# Tuning a minibinder against a bacterial PIN domain protein

The target was a bacterial PIN domain-containing protein.

Target sequence: MTAGSFLADTQIILWSIKDDPRLSEEHRAVLASDATVYASAASVWEIAIKRSIGKLDVPDDLPALLPRMQFQPLTITFQHAHVVGRLPRHHGDPFDRLLIAQAQVENLTILTADKQFALYDVALA

Starting binder sequence: MSSSEYYDEELEGAIVKMAEAIGVNREVAEEIAEMYVSGELDDDTLDELVEKGYITEEQKVVLRLMRDMYEEYLESQ

Co-folded model of the target and the binder:
């Protein structure tokens, strides 16, 4: 069911882990529901890169933490890679463009606070 | 921050897992991850891996994307 299947952007994942007050009540309700919420390997990779260069301070055990917080893993496929190559560069962040491609291919609604996602043909919450 | 933190096992491990998820053999994925973080995974190297049968053309597409996204991110900081 498409209404119950979501893809969290990286910021939503990080805010959820930290119980950050910037996480909206609407997003909290989705995360607390029975809906399936994916965390992409692209977000794990983005976090690993940013941590390695000193831009993020996150728990070392992030990959183990995500399933405990009920995130479902979403791998990167060659179809996702093909689609992202055709996306216009409205969003400057390549990780976010890949999330958009995954959401389009997998028919997922993206949980995000980033208004730039609205420039793409993708369902947002 | 020391330069060794750029190449910690967590980053390489994430790349290995992504490569394995698209069907790359673990031993090959580990070599790719090393080349990835060292900046040595160029187009000629990717083409050679395909020619020698270590990865498929489809796997090359995903690996090139991963490299290009990493390089784009590094250039932006």
């Amino acid at each position: 069911m498409t209404a119950g299947s979501f893809l969290a952007d990286t910021q939503i994942i990080l805010w959820s882990i930290k119980d950050d007050p910037r996480l909206s009540e609407e997003h909290r309700a989705v995360l607390a529901s029975d809906a399936t919420v994916y965390a992409s390997a692209a977000s794990v990779w983005e976090i690993a890169i940013k941590r390695s260069i000193g831009k993020l301070d996150v728990p070392d055990d992030l990959p183990a933490l995500l399933p405990r917080m009920q995130f479902q893993p979403l791998t990167i496929t060659f179809q996702h890679a093909h689609v992202v190559g055709r996306l216009p560069r409205h969003h400057g962040d390549p990780f976010d463009r890949l999330l958009i491609a995954q959401a389009q291919v997998e028919n997922l609604t993206i949980l995000t606070a980033d208004k730039q996602f609205a420039l793409y043909d993708v369902a947002l919450a | 921050m020391s330069s060794s933190e750029y190449y910690d096992e967590e980053l390489e491990g994430a790349i290995v897992k992504m490569a394995e998820a698209i069907g790359v053999n673990r031993e090959v994925a580990e070599e790719i991850a090393e080349m990835y973080v060292s900046g040595e995974l160029d187009d000629d190297t990717l083409d050679e891996l395909v020619e020698k049968g270590y990865i498929t053309e489809e796997q090359k597409v995903v690996l090139r994307l991963m490299r290009d996204m990493y390089e784009e991110y590094l250039e932006s900081q």

All structures and changes in binding described here were predicted by computation, and none was checked by measurement.

## 1. p.Gln77Ile

The p.Gln77Ile variant looked, in prediction, like neither a better nor a worse binder than the starting design. The binder's terminal Gln77 only grazed target Ile53 and Lys55, and isoleucine did the same, so the more hydrophobic side chain probably found little to bury against. The starting design remained the incumbent, the best so far and the basis for the next mutation.

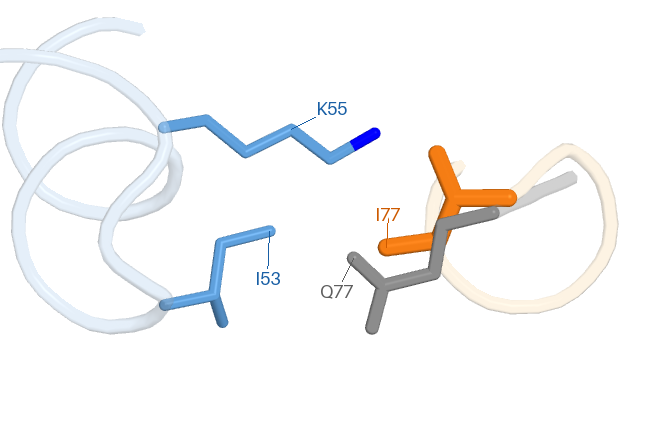
Binder p.Gln77Ile, with the old side chain in gray, the new one in orange, and target Ile53 and Lys55 in blue. Each close-up shows one of several predicted models, with close polar atoms joined by dashes; the discussion ignores those that don't recur across predictions.

## 2. p.Glu10Tyr and p.Ala21Gln

Together, p.Glu10Tyr and p.Ala21Gln enhanced predicted affinity for the target. In binder helix 1, Glu10 had formed a salt bridge with target Arg51 but also lay near the like-charged target Asp60. Tyrosine gave up the bridge and rested against target Ala48 and Arg51, perhaps relieving repulsion while covering more surface. Binder Gln21 lightly touched target Ala41 as well as Thr75, which alanine had already brushed. Neither mutation could be credited alone, and both entered the incumbent.

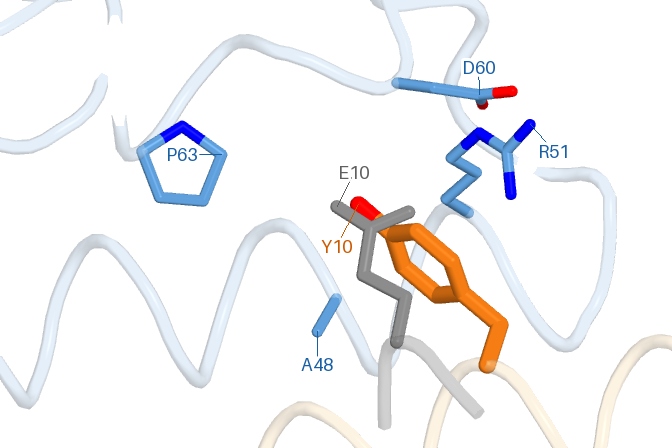
Binder p.Glu10Tyr with target Ala48, Arg51, Asp60 and Pro63.

## 3. p.Arg67Glu

Bearing p.Arg67Glu, the binder was predicted to bind the target less strongly. Arg67, in binder helix 4, had only skimmed target Trp45, and glutamate made no lasting contact. Nearby, target Ser52 exchanged binder Tyr7 for Asp8 as its partner. These small changes did not clearly explain the loss, although reversing a charge can act over a distance. Arg67 was retained.

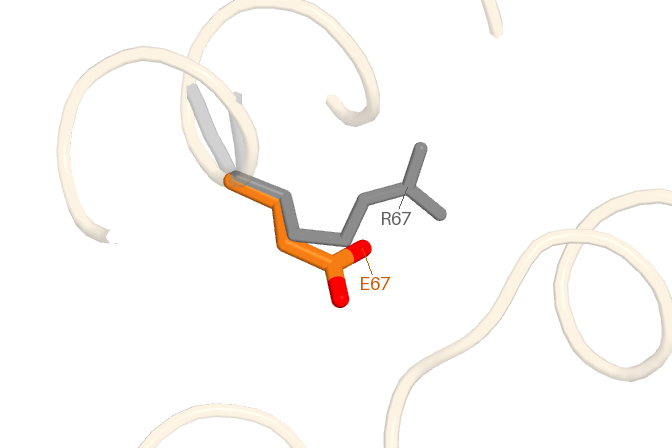
Binder p.Arg67Glu, with no target residue near enough to be drawn.

## 4. p.Tyr73Phe

The p.Tyr73Phe variant's modelled engagement with the target likely remained steady. At this helix 4 position, either ring lay against target Ile49, Lys50, Ile53 and Phe95. Since phenylalanine is tyrosine without its hydroxyl, that group appeared to contribute little. The incumbent kept Tyr73.

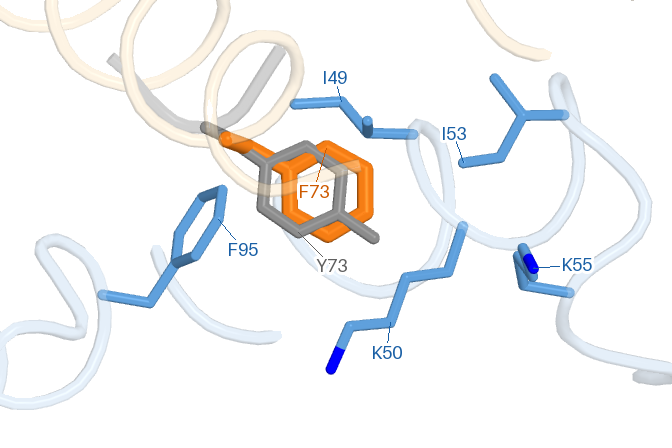
Binder p.Tyr73Phe among target Ile49, Lys50, Ile53, Lys55 and Phe95.

## 5. p.Leu65Gln

Following p.Leu65Gln, the complex was computed to be less stable. Leu65, in binder helix 4, had nestled against target Ala81, Val84 and Leu98. Glutamine no longer reached Leu98, and its amide was probably a poor match for nonpolar side chains that offer no hydrogen bonds in exchange for lost water. The mutation was dropped.

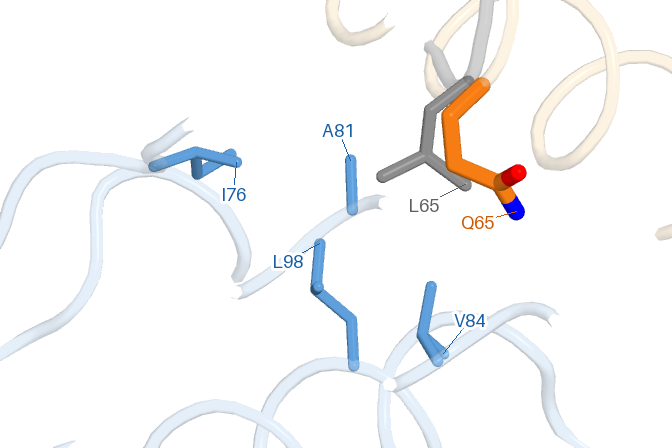
Binder p.Leu65Gln with target Ile76, Ala81, Val84 and Leu98.

## 6. p.Tyr7Glu and p.Leu65Ala

When placed in the incumbent, p.Tyr7Glu and p.Leu65Ala unfavorably shifted predicted binding. Tyr7, in binder helix 1, had leaned on target Ser52, which glutamate hardly reached. Binder Ala65 kept only a faint touch on target Ala81, leaving Val84 and Leu98 behind. Given design 5, losing the leucine was a plausible cause, though the paired mutations could not be separated. The incumbent stood.

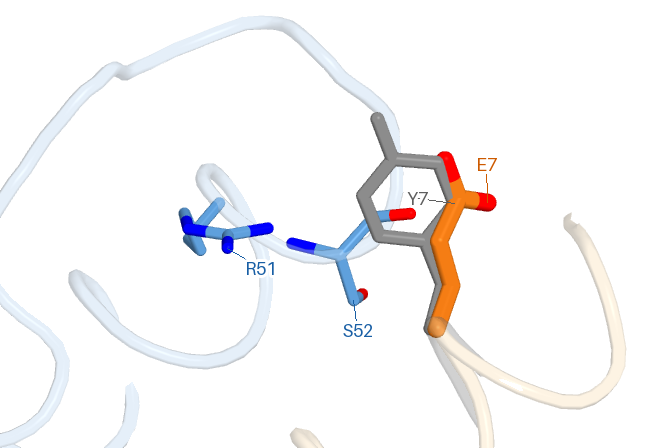
Binder p.Tyr7Glu beside target Arg51 and Ser52.

## 7. p.Tyr10Ala

The p.Tyr10Ala variant looked like a worse binder than the incumbent in the predictions. Alanine lost the ring's contact with target Ala48 and scarcely met Arg51. Both residues are uncharged, so the comparison suggested that tyrosine supplied useful packing beyond simply removing the original glutamate's charge. Binder Tyr10 stayed.

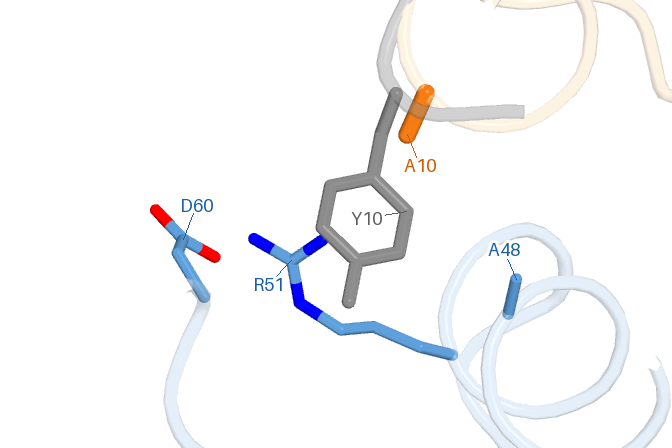
Binder p.Tyr10Ala with target Ala48, Arg51 and Asp60.

## 8. p.Glu58Phe and p.Met66Ser

The p.Glu58Phe and p.Met66Ser mutations together greatly reduced predicted affinity. In binder helix 4, Glu58 had rested on target Phe78, and Met66 on target Trp45. The mutant could not be placed reliably on the target, so there were no new contacts to interpret. Small, polar serine may have left the tryptophan poorly covered, or phenylalanine may have crowded its neighbors. Both were discarded.

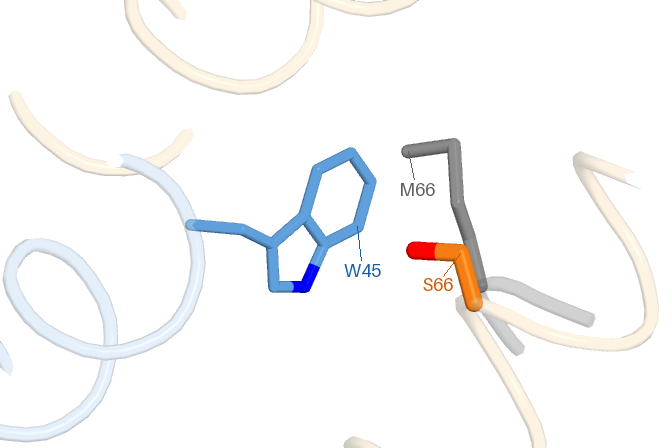
Binder p.Met66Ser with target Trp45.

## 9. p.Val61Ile

Bearing p.Val61Ile, the binder was expected to bind with about the same strength. Both side chains reached from helix 4 to target Phe78, and isoleucine's extra carbon found no new partner. The incumbent kept Val61.

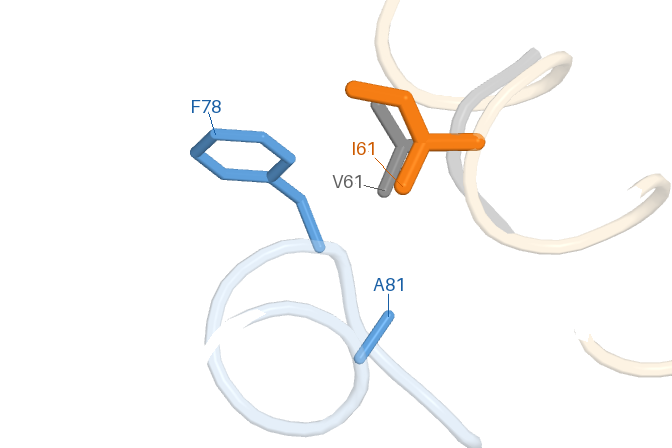
Binder p.Val61Ile near target Phe78 and Ala81.

## 10. p.Ala14Pro and p.Glu72Asp

With p.Ala14Pro and p.Glu72Asp, modelled engagement with the target likely faded sharply. Binder Ala14 had brushed target Ala48, whereas proline met Val44. Proline lacks a backbone amide hydrogen, however, and may have strained helix 1. In helix 4, shortening binder Glu72 to aspartate preserved the charge but broke the salt bridge to target Arg97 and loosened contact with Pro94. Either mutation could have been costly, and neither was kept.

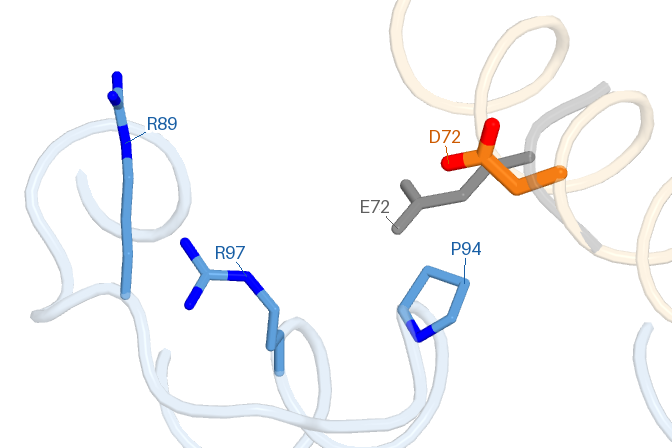
Binder p.Glu72Asp with target Arg89, Pro94 and Arg97.

## 11. p.Gln77Leu

Following p.Gln77Leu, the complex was predicted to be about equally stable. In this incumbent, Gln77 made a hydrogen bond to target Lys55, while leucine merely skirted target Ile53 and Lys55. The bond seemed to be worth little, as is common at chain ends where water competes for polar groups. The incumbent was unchanged.

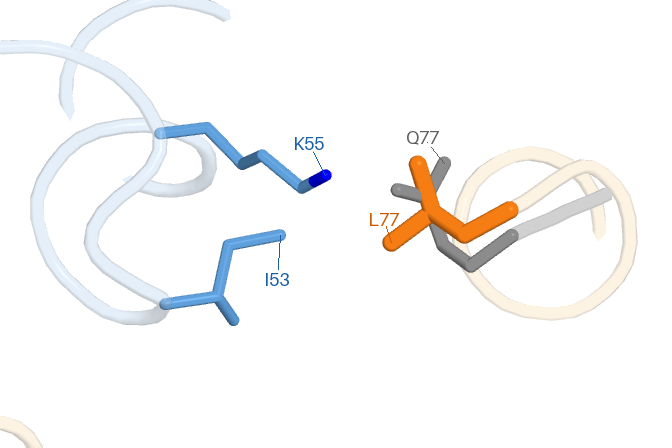
Binder p.Gln77Leu beside target Ile53 and Lys55.

## 12. p.Val62Ile and p.Met69Phe

Introduced into the incumbent, p.Val62Ile and p.Met69Phe shifted computed binding unfavorably. In helix 4, binder residue 62 kept target Thr77 but traded Ile76 for Phe78. Binder Met69 had fitted against target Pro94, Phe95 and Leu98; phenylalanine gained Trp45 and Val84 but lost Phe95. Binder Leu65 also parted from target Leu98. A rigid ring may have suited this hollow less well than flexible methionine, although it was never tested alone. Both mutations were dropped.

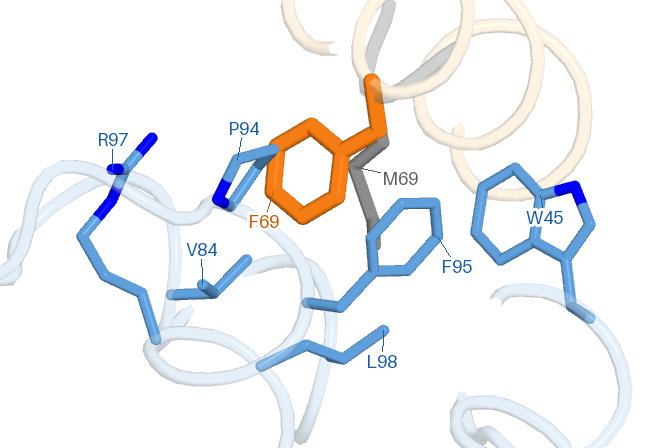
Binder p.Met69Phe among target Trp45, Val84, Pro94, Phe95 and Leu98.

## 13. p.Met18Ile

The p.Met18Ile variant looked like a better binder than the incumbent when modelled. Both residues, in helix 1, contacted target Ala41 and Trp45, so the contacts alone did not explain the gain. Isoleucine has fewer rotatable bonds and may have given up less freedom on binding. This design became the incumbent.

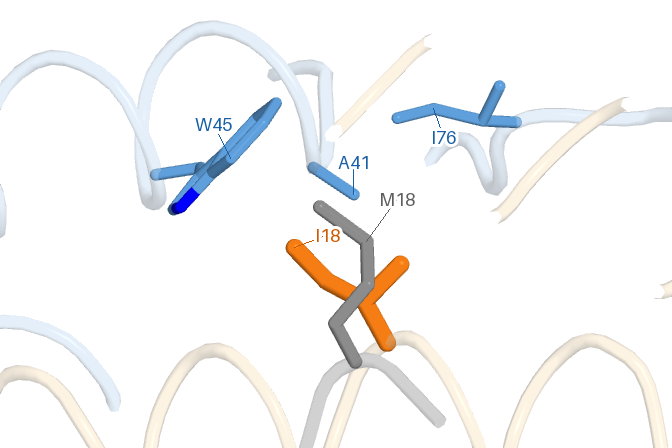
Binder p.Met18Ile with target Ala41, Trp45 and Ile76.

## 14. p.Ala14Ile

The p.Ala14Ile mutation enhanced predicted affinity. Alanine had only just reached target Ala48 from helix 1, whereas isoleucine settled against target Val44, Trp45, Ala48 and Pro63. The larger side chain apparently filled a hydrophobic space that a methyl group had left open. Ile14 joined the incumbent.

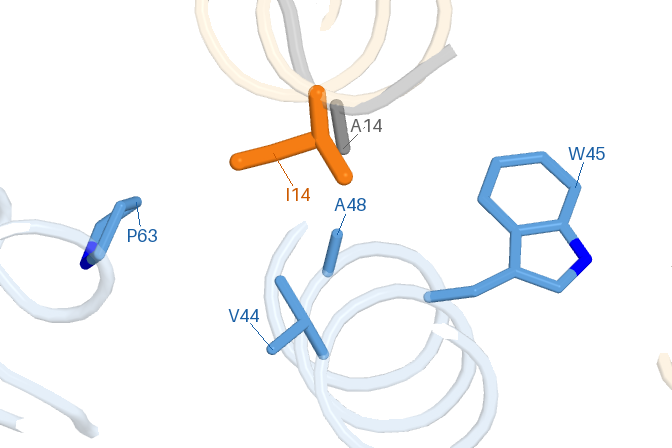
Binder p.Ala14Ile among target Val44, Trp45, Ala48 and Pro63.

## 15. p.Tyr70His

Bearing p.Tyr70His, the binder was predicted to bind more strongly. Tyr70, in binder helix 4, had touched target Trp45 and Ile49, and the smaller histidine kept only Ile49. Elsewhere, amid some repacking, hydrogen bonds appeared from binder Tyr36 to target Trp45 and from binder Tyr6 to target Asp60. The benefit may therefore have been indirect, with a smaller ring letting other side chains settle. His70 was carried forward.

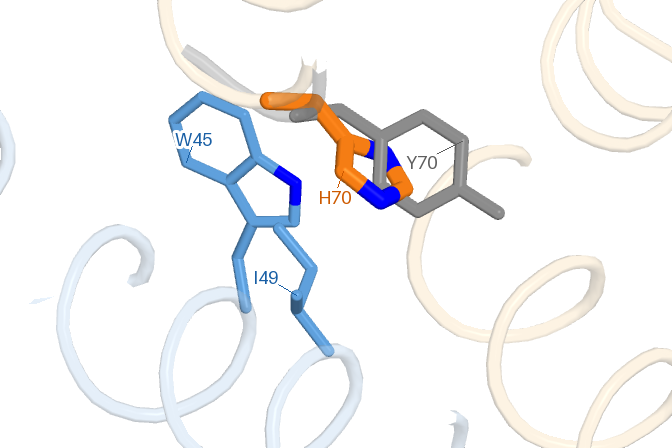
Binder p.Tyr70His beside target Trp45 and Ile49.

## 16. p.Leu11Phe and p.Glu72Ile

With p.Leu11Phe and p.Glu72Ile, computed engagement likely faded by a large margin. In helix 1, binder Leu11 had lain against target Ala48 and Ile49, and phenylalanine extended to Trp45 and Ser52 too. Binder Ile14 lost its own contact with target Trp45, hinting at crowding. Binder Ile72 still met target Pro94 but could not form glutamate's salt bridges to Arg89 and Arg97. As in design 10, a steep decline accompanied the loss of Glu72, with a second mutation clouding the cause. Neither was adopted.

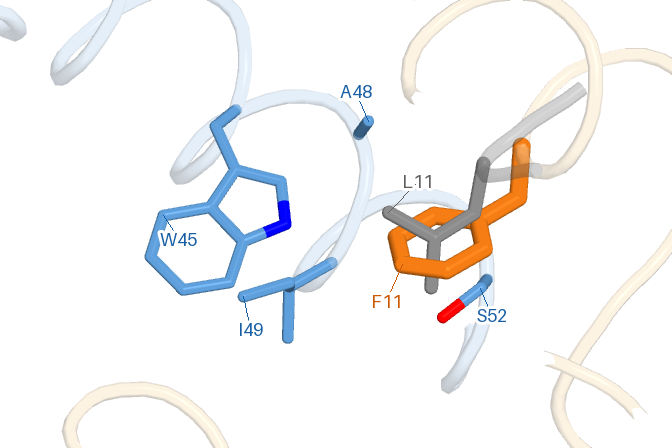
Binder p.Leu11Phe with target Trp45, Ala48, Ile49 and Ser52.

## 17. p.Ile14Tyr

Following p.Ile14Tyr, the modelled complex was less stable. Tyrosine retained target Val44 and Trp45 but lost Ala48, and binder Ile18 came away from target Ala41. Read alongside design 14, this suggested a space that alanine underfilled and that a long ring with a polar tip fitted poorly. The incumbent kept Ile14.

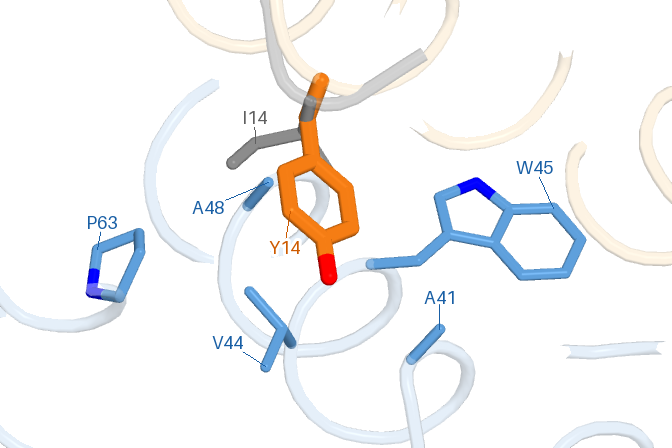
Binder p.Ile14Tyr among target Ala41, Val44, Trp45, Ala48 and Pro63.

## 18. p.Tyr7Glu and p.Ile15Thr

When placed in the incumbent, p.Tyr7Glu and p.Ile15Thr favorably shifted predicted binding. Binder Glu7 preserved tyrosine's contacts with target Arg51 and Ser52 and added a salt bridge to Arg51, while binder Tyr10 gained a hydrogen bond to the backbone of target Asp60. Further along helix 1, Thr15 lost isoleucine's marginal touch on target Trp45.

The salt bridge was a plausible contributor, though its effect was not isolated. The same glutamate had not formed it in design 6, a reminder that a mutation's behavior can depend on its company. Both mutations entered the incumbent.

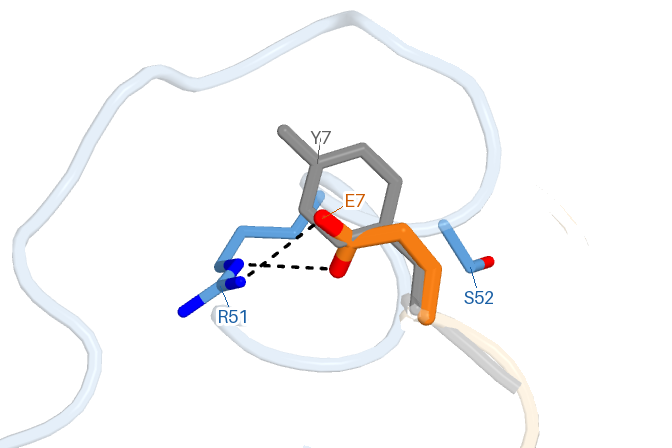
Binder p.Tyr7Glu with target Arg51 and Ser52.

## 19. p.Tyr73Ile

The p.Tyr73Ile variant looked, by prediction, like a worse binder than the incumbent. Tyrosine had spanned target Ile49, Lys50, Ile53 and Phe95, whereas isoleucine reached only Phe95. Because phenylalanine had been tolerated in design 4, the position seemed to need the reach of an aromatic ring as well as hydrophobicity. Binder Tyr73 was retained.

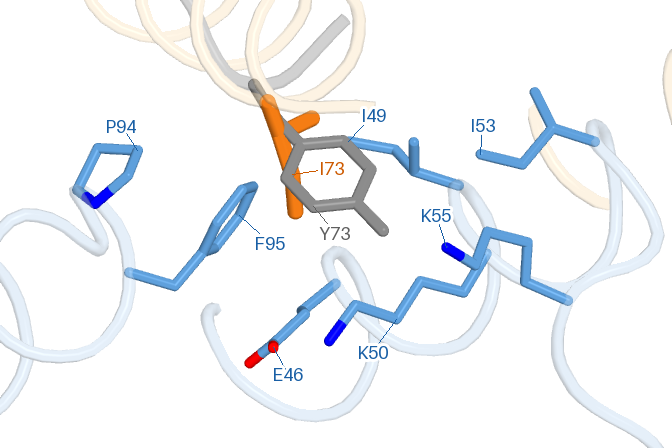
Binder p.Tyr73Ile with surrounding target residues, including Ile49, Lys50, Ile53 and Phe95.

## The final design

Design 18 was the best overall, with a confidently modelled interface and far better predicted binding than the start. It carried p.Tyr7Glu, p.Glu10Tyr, p.Ala14Ile, p.Ile15Thr, p.Met18Ile, p.Ala21Gln and p.Tyr70His.

Final binder sequence: MSSSEYEDEYLEGITVKIAEQIGVNREVAEEIAEMYVSGELDDDTLDELVEKGYITEEQKVVLRLMRDMHEEYLESQ

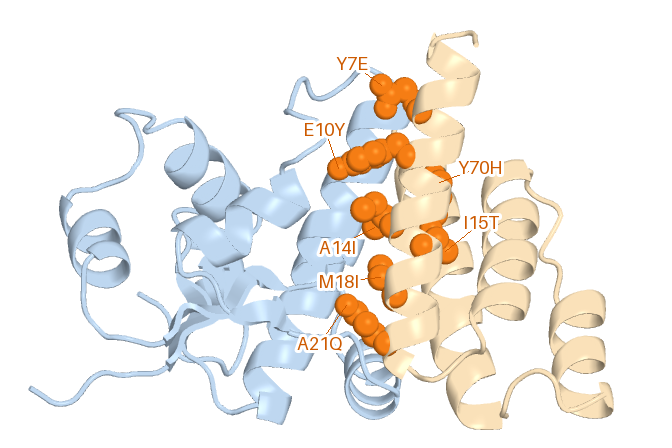
The whole final complex, with the target in pale blue, the binder in pale orange, and side chains that differ from the start as orange spheres.

## What this target wants from a binder

The predictions favored closely fitted hydrophobic side chains on binder helices 1 and 4. On helix 1, that meant isoleucine at positions 14 and 18, around target Trp45, and tyrosine at 10, against target Ala48 and Arg51. On helix 4, it meant leucine at 65 for target Ala81, Val84 and Leu98, and an aromatic ring at 73. Histidine was preferred to tyrosine at 70. Binder Leu11, Met66 and Met69 also lined the interface, though they were only ever changed alongside another mutation.

The favored designs also set glutamates against target arginines, with binder Glu72 facing Arg89 and Arg97, and binder Glu7 facing Arg51. That evidence likewise came from paired mutations. Hydrophobic replacements at binder position 77 and a slightly larger residue at 61 brought no predicted gain.

Among single mutations, the predictions disfavored alanine at binder position 10, tyrosine at 14, glutamine at 65, charge reversal at 67 and isoleucine at 73. The combinations most worth avoiding, by predicted loss, were p.Glu58Phe with p.Met66Ser, and replacement of Glu72 together with either proline at 14 or phenylalanine at 11.